Scientist: A glutamate sits amid the largely hydrophobic helices of this site on a VanZ-like domain-containing protein. What suits a 75-residue minibinder to such a surface?

The target sequence is: MKAIKYWLPPIIWAGLIFYLSSLTPGSVSGPAWLDFIIKKGAHITEYGILFVLLYRALFKTVSTTKRKLLILTLIGTILYAGSDEYHQSFVPGRHAALMDVGFDSFGGIISMFAVWKYLPKAPKKLKNLAKSLELL

The starting binder is: DEERERQREFRRFFFFFFALFVIYVKQRLRANFGPEAAERVLRFGQKILKYFASLTDDDDDEEYVEKLSPLMAAL

The two are predicted to dock like this:
Amino acid sequence: MKAIKYWLPPIIWAGLIFYLSSLTPGSVSGPAWLDFIIKKGAHITEYGILFVLLYRALFKTVSTTKRKLLILTLIGTILYAGSDEYHQSFVPGRHAALMDVGFDSFGGIISMFAVWKYLPKAPKKLKNLAKSLELL
Amino acid sequence: DEERERQREFRRFFFFFFALFVIYVKQRLRANFGPEAAERVLRFGQKILKYFASLTDDDDDEEYVEKLSPLMAAL
């Protein structure tokens, strides 16, 4: 019944992704490859977290198999990554931007593995946290 | 034993990528709102990593997160 409490976190997180992408980028002092790694690693993390939040929302509001929920969550994550990239695609030199959807998808896949395989076998304290967050 | 090693590797992967995300946000906040905002998100991110490392029952995870903290601050 209280669907809003399950759907608000992924909506807020998606908004945060959009907000951060709209800010003036900073940079690290150092080689360009380090800046690249930081930015791509951040995108992997952003969309991995989005995956977890979307999965939680679907798990608590949609009655279907766990496998279908994970697939739907991955599709939703990839679609959001593509829409975010489309929104940013007004700047020249965007072949790296297409690669961003790949990195974002990788974040979703890692999170799918975490939810499917890792979390049920995690150390007790971490598993208990996951249960209290209604991820198990 | 191989399962435990696999879980440790996955946790290190998570800690590393979350640290990269904190650095990313820190740089954007510094560029847009100044160094105090950047310092606050750095401290918050470091606390989150320490909390998750404390949940794993593996002292090596806490040591790993402790090694990440100065890199996060420096970058």

Colleague: The structures and outcomes here are all computed, and none is confirmed by experiment.

Scientist: The first step pairs Arg11Lys with Phe52Met. Binder Arg11, in helix 1, rests on target Tyr118, and Phe52, in helix 2, on target Leu126 and Leu129. What happens?

Colleague: The pair scores below the start and is dropped. Neither new side chain holds a steady contact, and binder Gln7 loses its hydrogen bond to the target backbone. Lost packing at either position could be responsible.

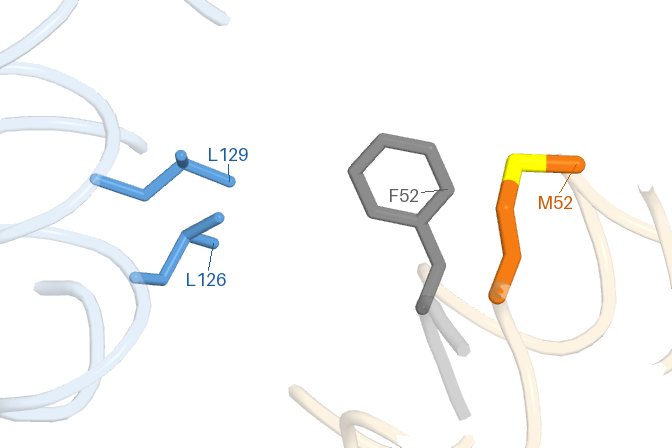
Phe52Met beside target Leu126 and Leu129, with the old side chain gray, the new one orange and target residues blue. The close-ups each come from a single predicted structure, whose polar contacts are dashed; the description keeps to bonds found in a majority of the models.

Scientist: What about Phe21Met, Ser54Asp and Leu55Thr? Binder Phe21 sits among target Trp13, Leu20, Ala42, Thr45 and that glutamate, Glu46. Binder Ser54 grazes target Lys125, and Leu55 lies against target Lys125 and Leu126.

Colleague: Predicted binding is reduced, so the start stays. Binder Met21 trades target Leu20 for Ile49, while positions 54 and 55 disengage. Losing the aromatic ring or the leucine's hydrophobic surface may be the cost.

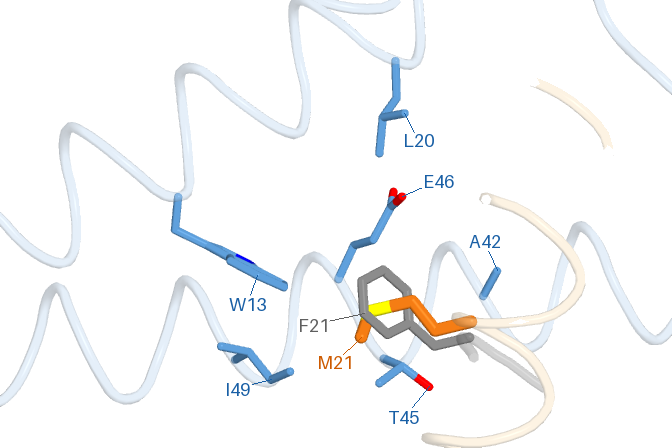
Phe21Met among target Trp13, Leu20, Ala42, Thr45, Glu46 and Ile49.

Scientist: And Gln7Met with Leu55Ala? That replaces the same leucine, plus a glutamine that touches target Tyr118 and hydrogen-bonds to the backbone of target Lys121.

Colleague: This scores below the start and is discarded. Methionine reaches target Tyr118 and Ala122 but cannot make that hydrogen bond, and alanine only brushes target Leu129. Both Leu55 replacements coincide with binder Phe52 leaving target Leu126, so the leucine may help seat helix 2.

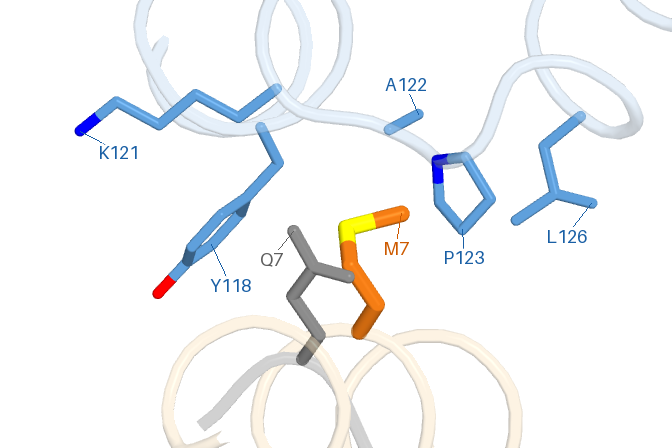
Gln7Met near target Tyr118, Lys121 and Ala122.

Scientist: Next come Phe10Val and Tyr51His. Binder Phe10 spans target Ile110, Phe113, Ala114 and Tyr118, while Tyr51 skims target Leu129.

Colleague: Predicted binding is essentially unchanged, and neither is kept. Valine retains only target Tyr118, and histidine has no steady partner. The contacts don't explain why so much packing is dispensable.

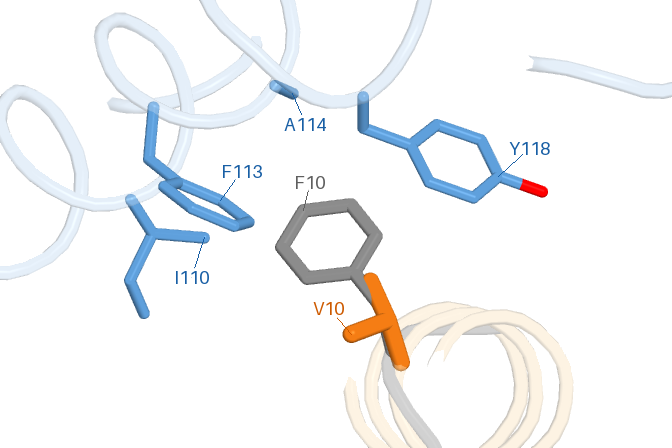
Phe10Val against target Ile110, Phe113, Ala114 and Tyr118.

Scientist: How about Phe17Leu, Leu20Ser and Tyr24Asp, along helix 1? Binder Phe17 meets target Gly41 and Ile44, binder Leu20 meets target Ile38 and Gly41, and binder Tyr24 meets target Leu20, Lys39 and Ala42.

Colleague: Together they are predicted to strengthen binding, and this becomes the running best. Leucine and serine keep their predecessors' contacts, including position 17's backbone hydrogen bond to target Thr45. Aspartate retains only target Ala42 and lies near target Glu46, normally an unfavorable pairing of charges. Binder Phe14 and Phe16 now reach target Ile110 and Ile37, respectively. Smaller side chains may let the helix settle better, though no single mutation can be credited.

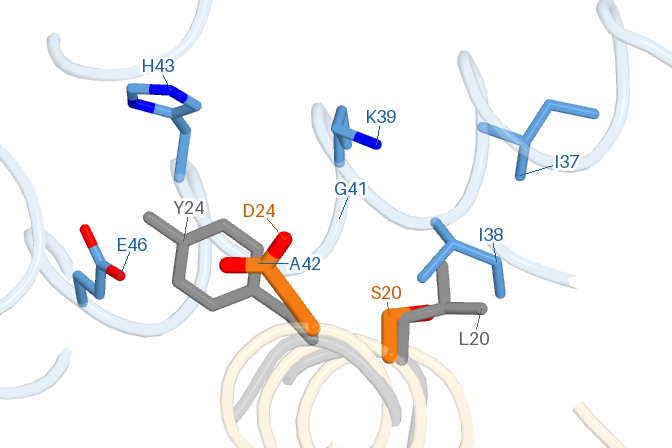
Tyr24Asp and Leu20Ser facing target Ile38, Lys39, Gly41, Ala42 and Glu46.

Scientist: On that design, what do Gln27Ser and Arg28Lys do? Binder Gln27 lies on the target loop at Gly26 and Ser27. Binder Arg28 touches target Leu20 and Pro25 and hydrogen-bonds to the backbones of target Leu20 and Leu23.

Colleague: They score level with the running best and are left out. Serine keeps both loop contacts, while lysine keeps only the bond to target Leu20. Arginine's forked tip can bridge two backbone carbonyls, but that seems to add little.

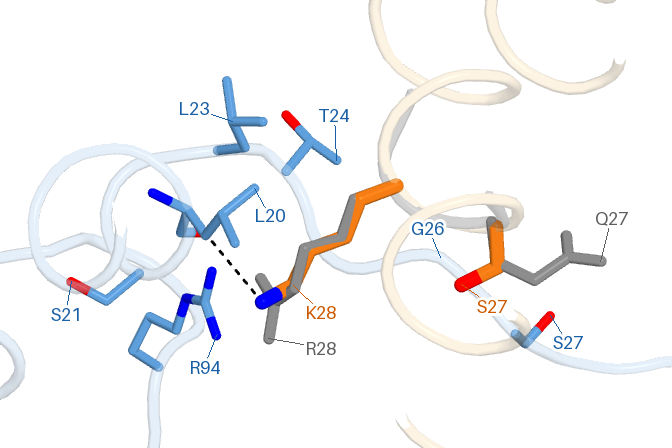
Arg28Lys and Gln27Ser near target Leu20, Leu23, Gly26 and Ser27.

Scientist: Then Glu2Pro and Phe14Leu? Binder Glu2 has no steady partner, and Phe14 leans on target Ile110.

Colleague: Predicted binding is improved, and both join the running best. Proline stays off the target, and leucine only grazes target Ile110. Binder Phe10 regains contact with that isoleucine, while binder Phe13 loses target Phe106. Proline can suit a helix's first turn, and leucine may ease crowding, but the contacts don't settle the cause.

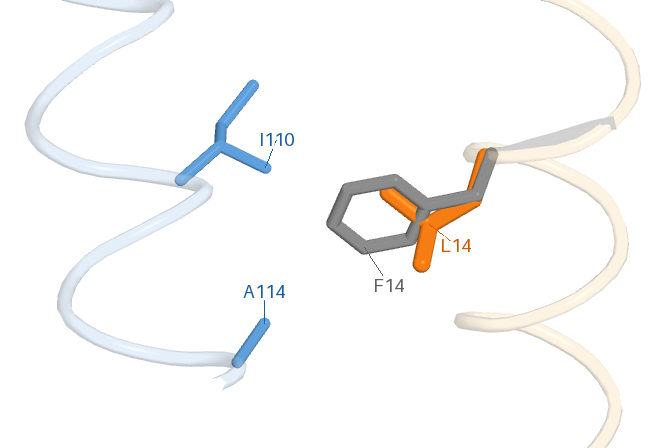
Phe14Leu beside target Ile110 and Ala114.

Scientist: Suppose Arg28Lys comes with Leu71Phe. The arginine still bridges the target backbone, and binder Leu71, in helix 3, has no lasting contact.

Colleague: The score hardly moves, so neither is adopted. Lysine touches and bonds to target Leu20, phenylalanine brushes target Leu34, and binder Leu75 picks up target Ile38. The ring is probably too peripheral to matter.

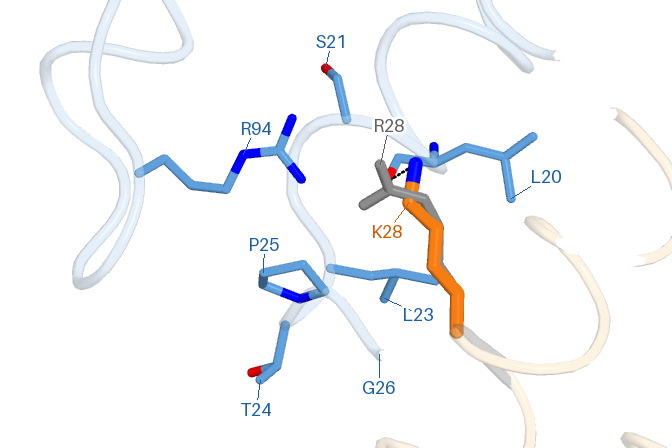
Arg28Lys near target Leu20, Leu23, Pro25 and Arg94.

Scientist: And Gln27Ser with Arg28Lys on the current running best, where both old residues hold the same target loop as before?

Colleague: Predicted binding is again about unchanged, and the running best stands. Serine touches only target Gly26, and lysine bonds only to target Leu20, suggesting this region tolerates fewer contacts.

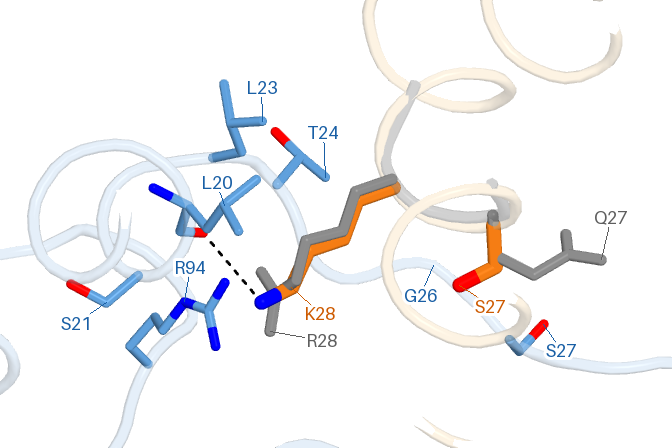
Arg28Lys and Gln27Ser beside target Leu20, Leu23, Gly26 and Ser27.

Scientist: This step combines Phe10Leu, Leu17Gly and Asp24Pro. Binder Phe10 covers the target patch from Ile110 to Tyr118, Leu17 touches target Ile44, and Asp24 touches target Ala42.

Colleague: It scores far below the running best and is rejected. Leucine loses target Ile110, glycine loses target Ile44, and proline shifts to target Ile38. A salt bridge between binder Asp57 and target Lys125 also disappears. Since valine is tolerated at position 10, the likelier culprits are glycine and proline, which both tend to destabilize the middle of a helix.

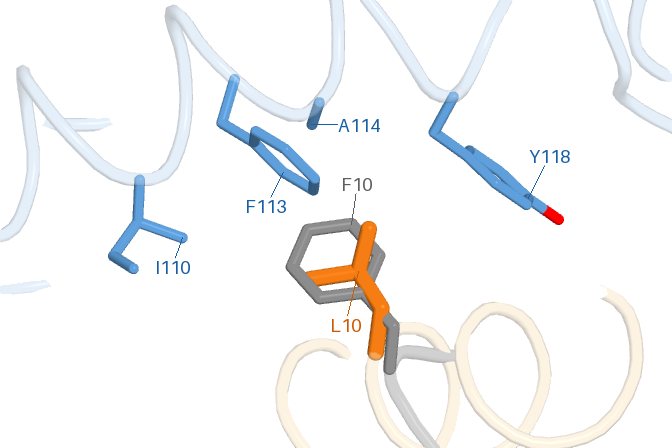
Phe10Leu against target Ile110, Phe113, Ala114 and Tyr118.

Scientist: What about the chain ends, Asp1Ser and Leu75Gln? Binder Asp1 has no steady contact, and Leu75 rests on target Val28 and Leu34.

Colleague: They roughly tie with the running best and aren't kept. Serine stays free. Glutamine keeps target Val28 and exchanges target Leu34 for a hydrogen bond to the backbone of target Ser29, perhaps an even trade.

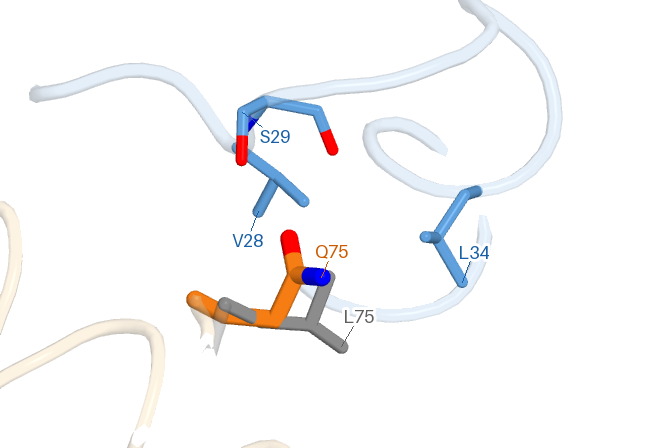
Leu75Gln near target Val28, Ser29 and Leu34.

Scientist: Now Arg6Glu with Arg28Lys. Binder Arg6 is off the interface, while Arg28 makes its backbone bonds close to positively charged target Arg94.

Colleague: Predicted binding holds steady, and both are set aside. Glutamate finds no partner, and lysine bonds to target Leu20 while remaining near target Arg94. The charge reversal is probably too remote to count.

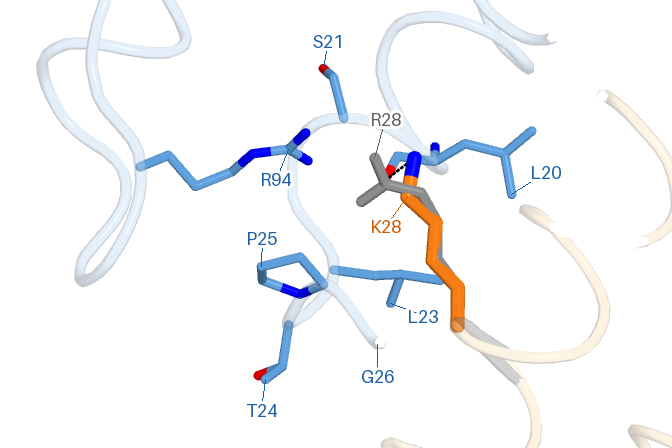
Arg28Lys with target Leu20, Leu23 and Arg94.

Scientist: What of Val25Trp and Tyr51Phe? Binder Val25 touches target Leu20, and Tyr51 just reaches target Leu129.

Colleague: The design scores about the same, so nothing carries forward. Tryptophan adds target Trp13 and hydrogen-bonds to target Glu46, phenylalanine settles on target Leu129, and binder Arg28 forms a salt bridge with target Glu46. It is unclear why these extra contacts bring no gain.

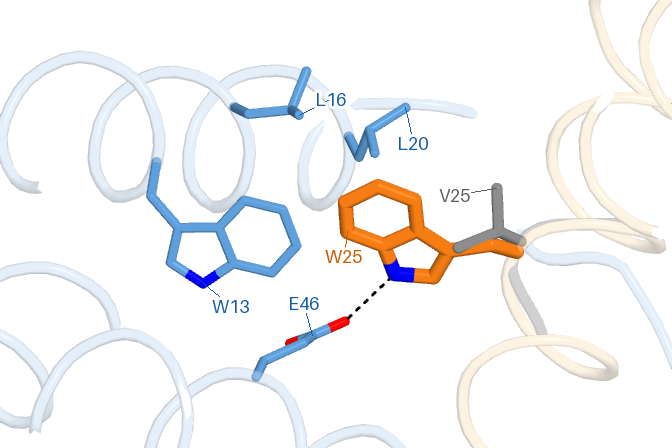
Val25Trp among target Trp13, Leu16, Leu20 and Glu46.

Scientist: And Gln7Glu, Phe10Leu and Asp24Tyr? Binder Gln7 touches target Tyr118, Phe10 covers its hydrophobic patch, and Asp24 sits on target Ala42.

Colleague: The trio is predicted to weaken binding and is dropped. Glutamate keeps target Tyr118, but binder Arg11 loses a hydrogen bond to it, and leucine loses target Ile110 and Ala114. Tyrosine recovers target Leu20 and Lys39. The result fits a preference for less bulk at position 24, although the other mutations could explain it.

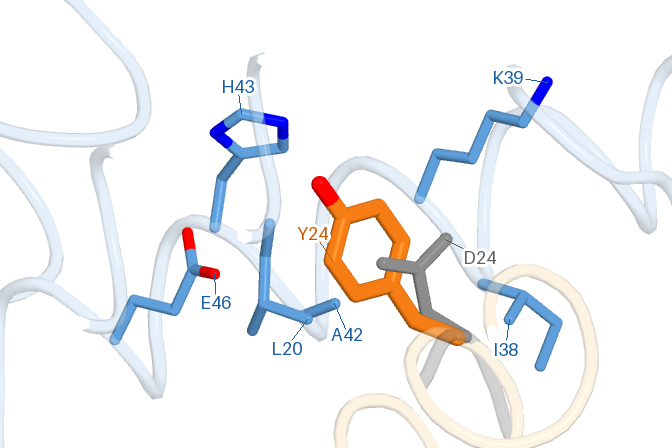
Asp24Tyr facing target Leu20, Lys39, Ala42 and Glu46.

Scientist: How do Asp57Gly and Leu75Gln fare? Binder Asp57, in a loop, pairs with target Lys125, and Leu75 touches target Val28 and Leu34.

Colleague: There is no clear change in predicted binding, and neither is retained. Glycine gives up the salt bridge, and glutamine holds only target Val28. Salt bridges on flexible loops often contribute little, which may apply here.

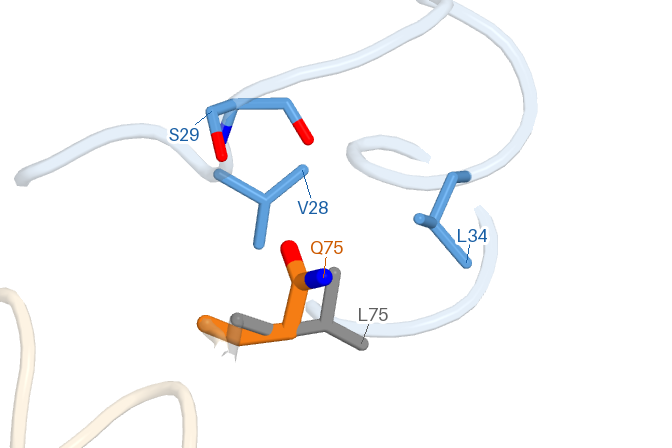
Leu75Gln beside target Val28, Ser29 and Leu34.

Scientist: Take Arg28Lys, Thr56Ser and Leu71Phe together. Binder Arg28 bridges the target backbone, Thr56 skims target Pro123, and Leu71 is unengaged.

Colleague: They score on a par with the running best, which stays. Lysine holds target Leu20, serine still skims target Pro123, and phenylalanine grazes target Leu34. Binder Leu75 gains target Ile38 while the salt bridge lapses, apparently all minor changes.

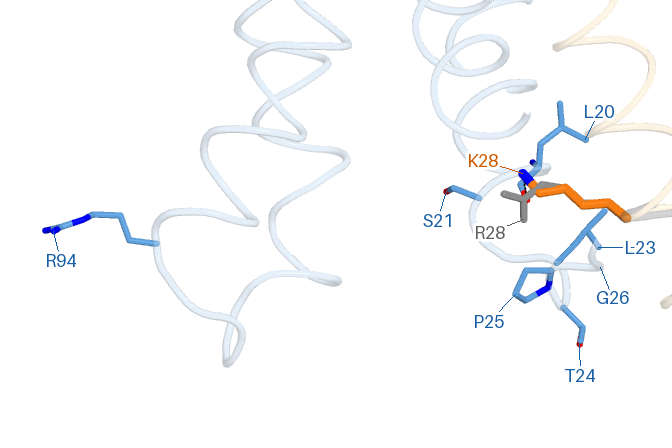
Arg28Lys alongside target Leu20, Leu23 and Pro25.

Scientist: And Arg11Gln with Arg28Lys? Besides the bridging arginine, that replaces one that rests on and hydrogen-bonds to target Tyr118.

Colleague: Predicted binding is effectively unchanged, and neither is taken up. Lysine again bonds only to target Leu20. Glutamine preserves both interactions with target Tyr118, whereas the earlier lysine at position 11 loses contact, so reaching the tyrosine may matter more than charge.

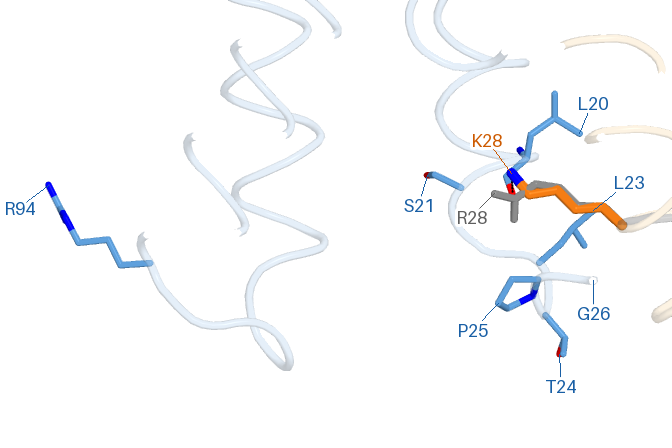
Arg28Lys next to target Leu20, Leu23, Pro25 and Arg94.

Scientist: Which design is best overall?

Colleague: The one carrying Glu2Pro, Phe14Leu, Phe17Leu, Leu20Ser and Tyr24Asp. It scores far above the start, and its interface is confidently predicted.

Its sequence is: DPERERQREFRRFLFFLFASFVIDVKQRLRANFGPEAAERVLRFGQKILKYFASLTDDDDDEEYVEKLSPLMAAL

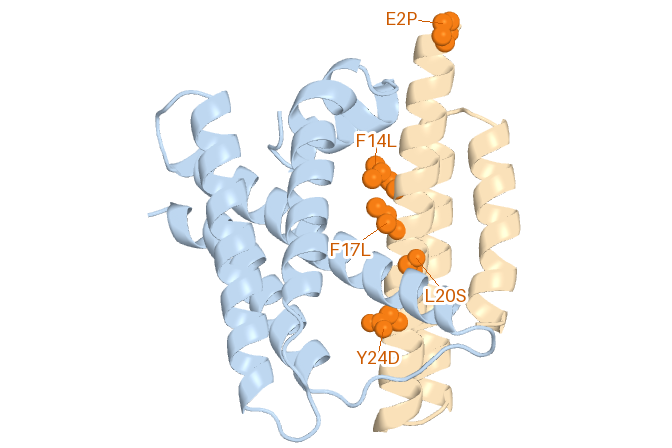
The final complex, with the target pale blue, the binder pale orange and side chains that differ from the start as orange spheres.

Scientist: So what does this target want from a binder?

Colleague: The predictions favor an unbroken first helix with modest side chains at binder positions 17, 20 and 24, facing the target helix around Gly41 and Ala42. Leucine, serine and aspartate are favored there as a set, as are Pro2 and Leu14 as a pair. They also favor keeping aromatic Phe21 against target Trp13, hydrophobic Phe52 and Leu55 against the target's Lys125 to Leu129 stretch, and Gln7 plus arginine or glutamine at position 11 against target Tyr118, though all this evidence comes from combined mutations.

Binder positions 27, 28, 57 and 75 appear tolerant, and added bulk at 25 or 71 brings no predicted gain. The changes to avoid, by these predictions, are glycine or proline in the middle of helix 1, trimming the hydrophobic contacts of helix 2, and possibly a large ring at position 24.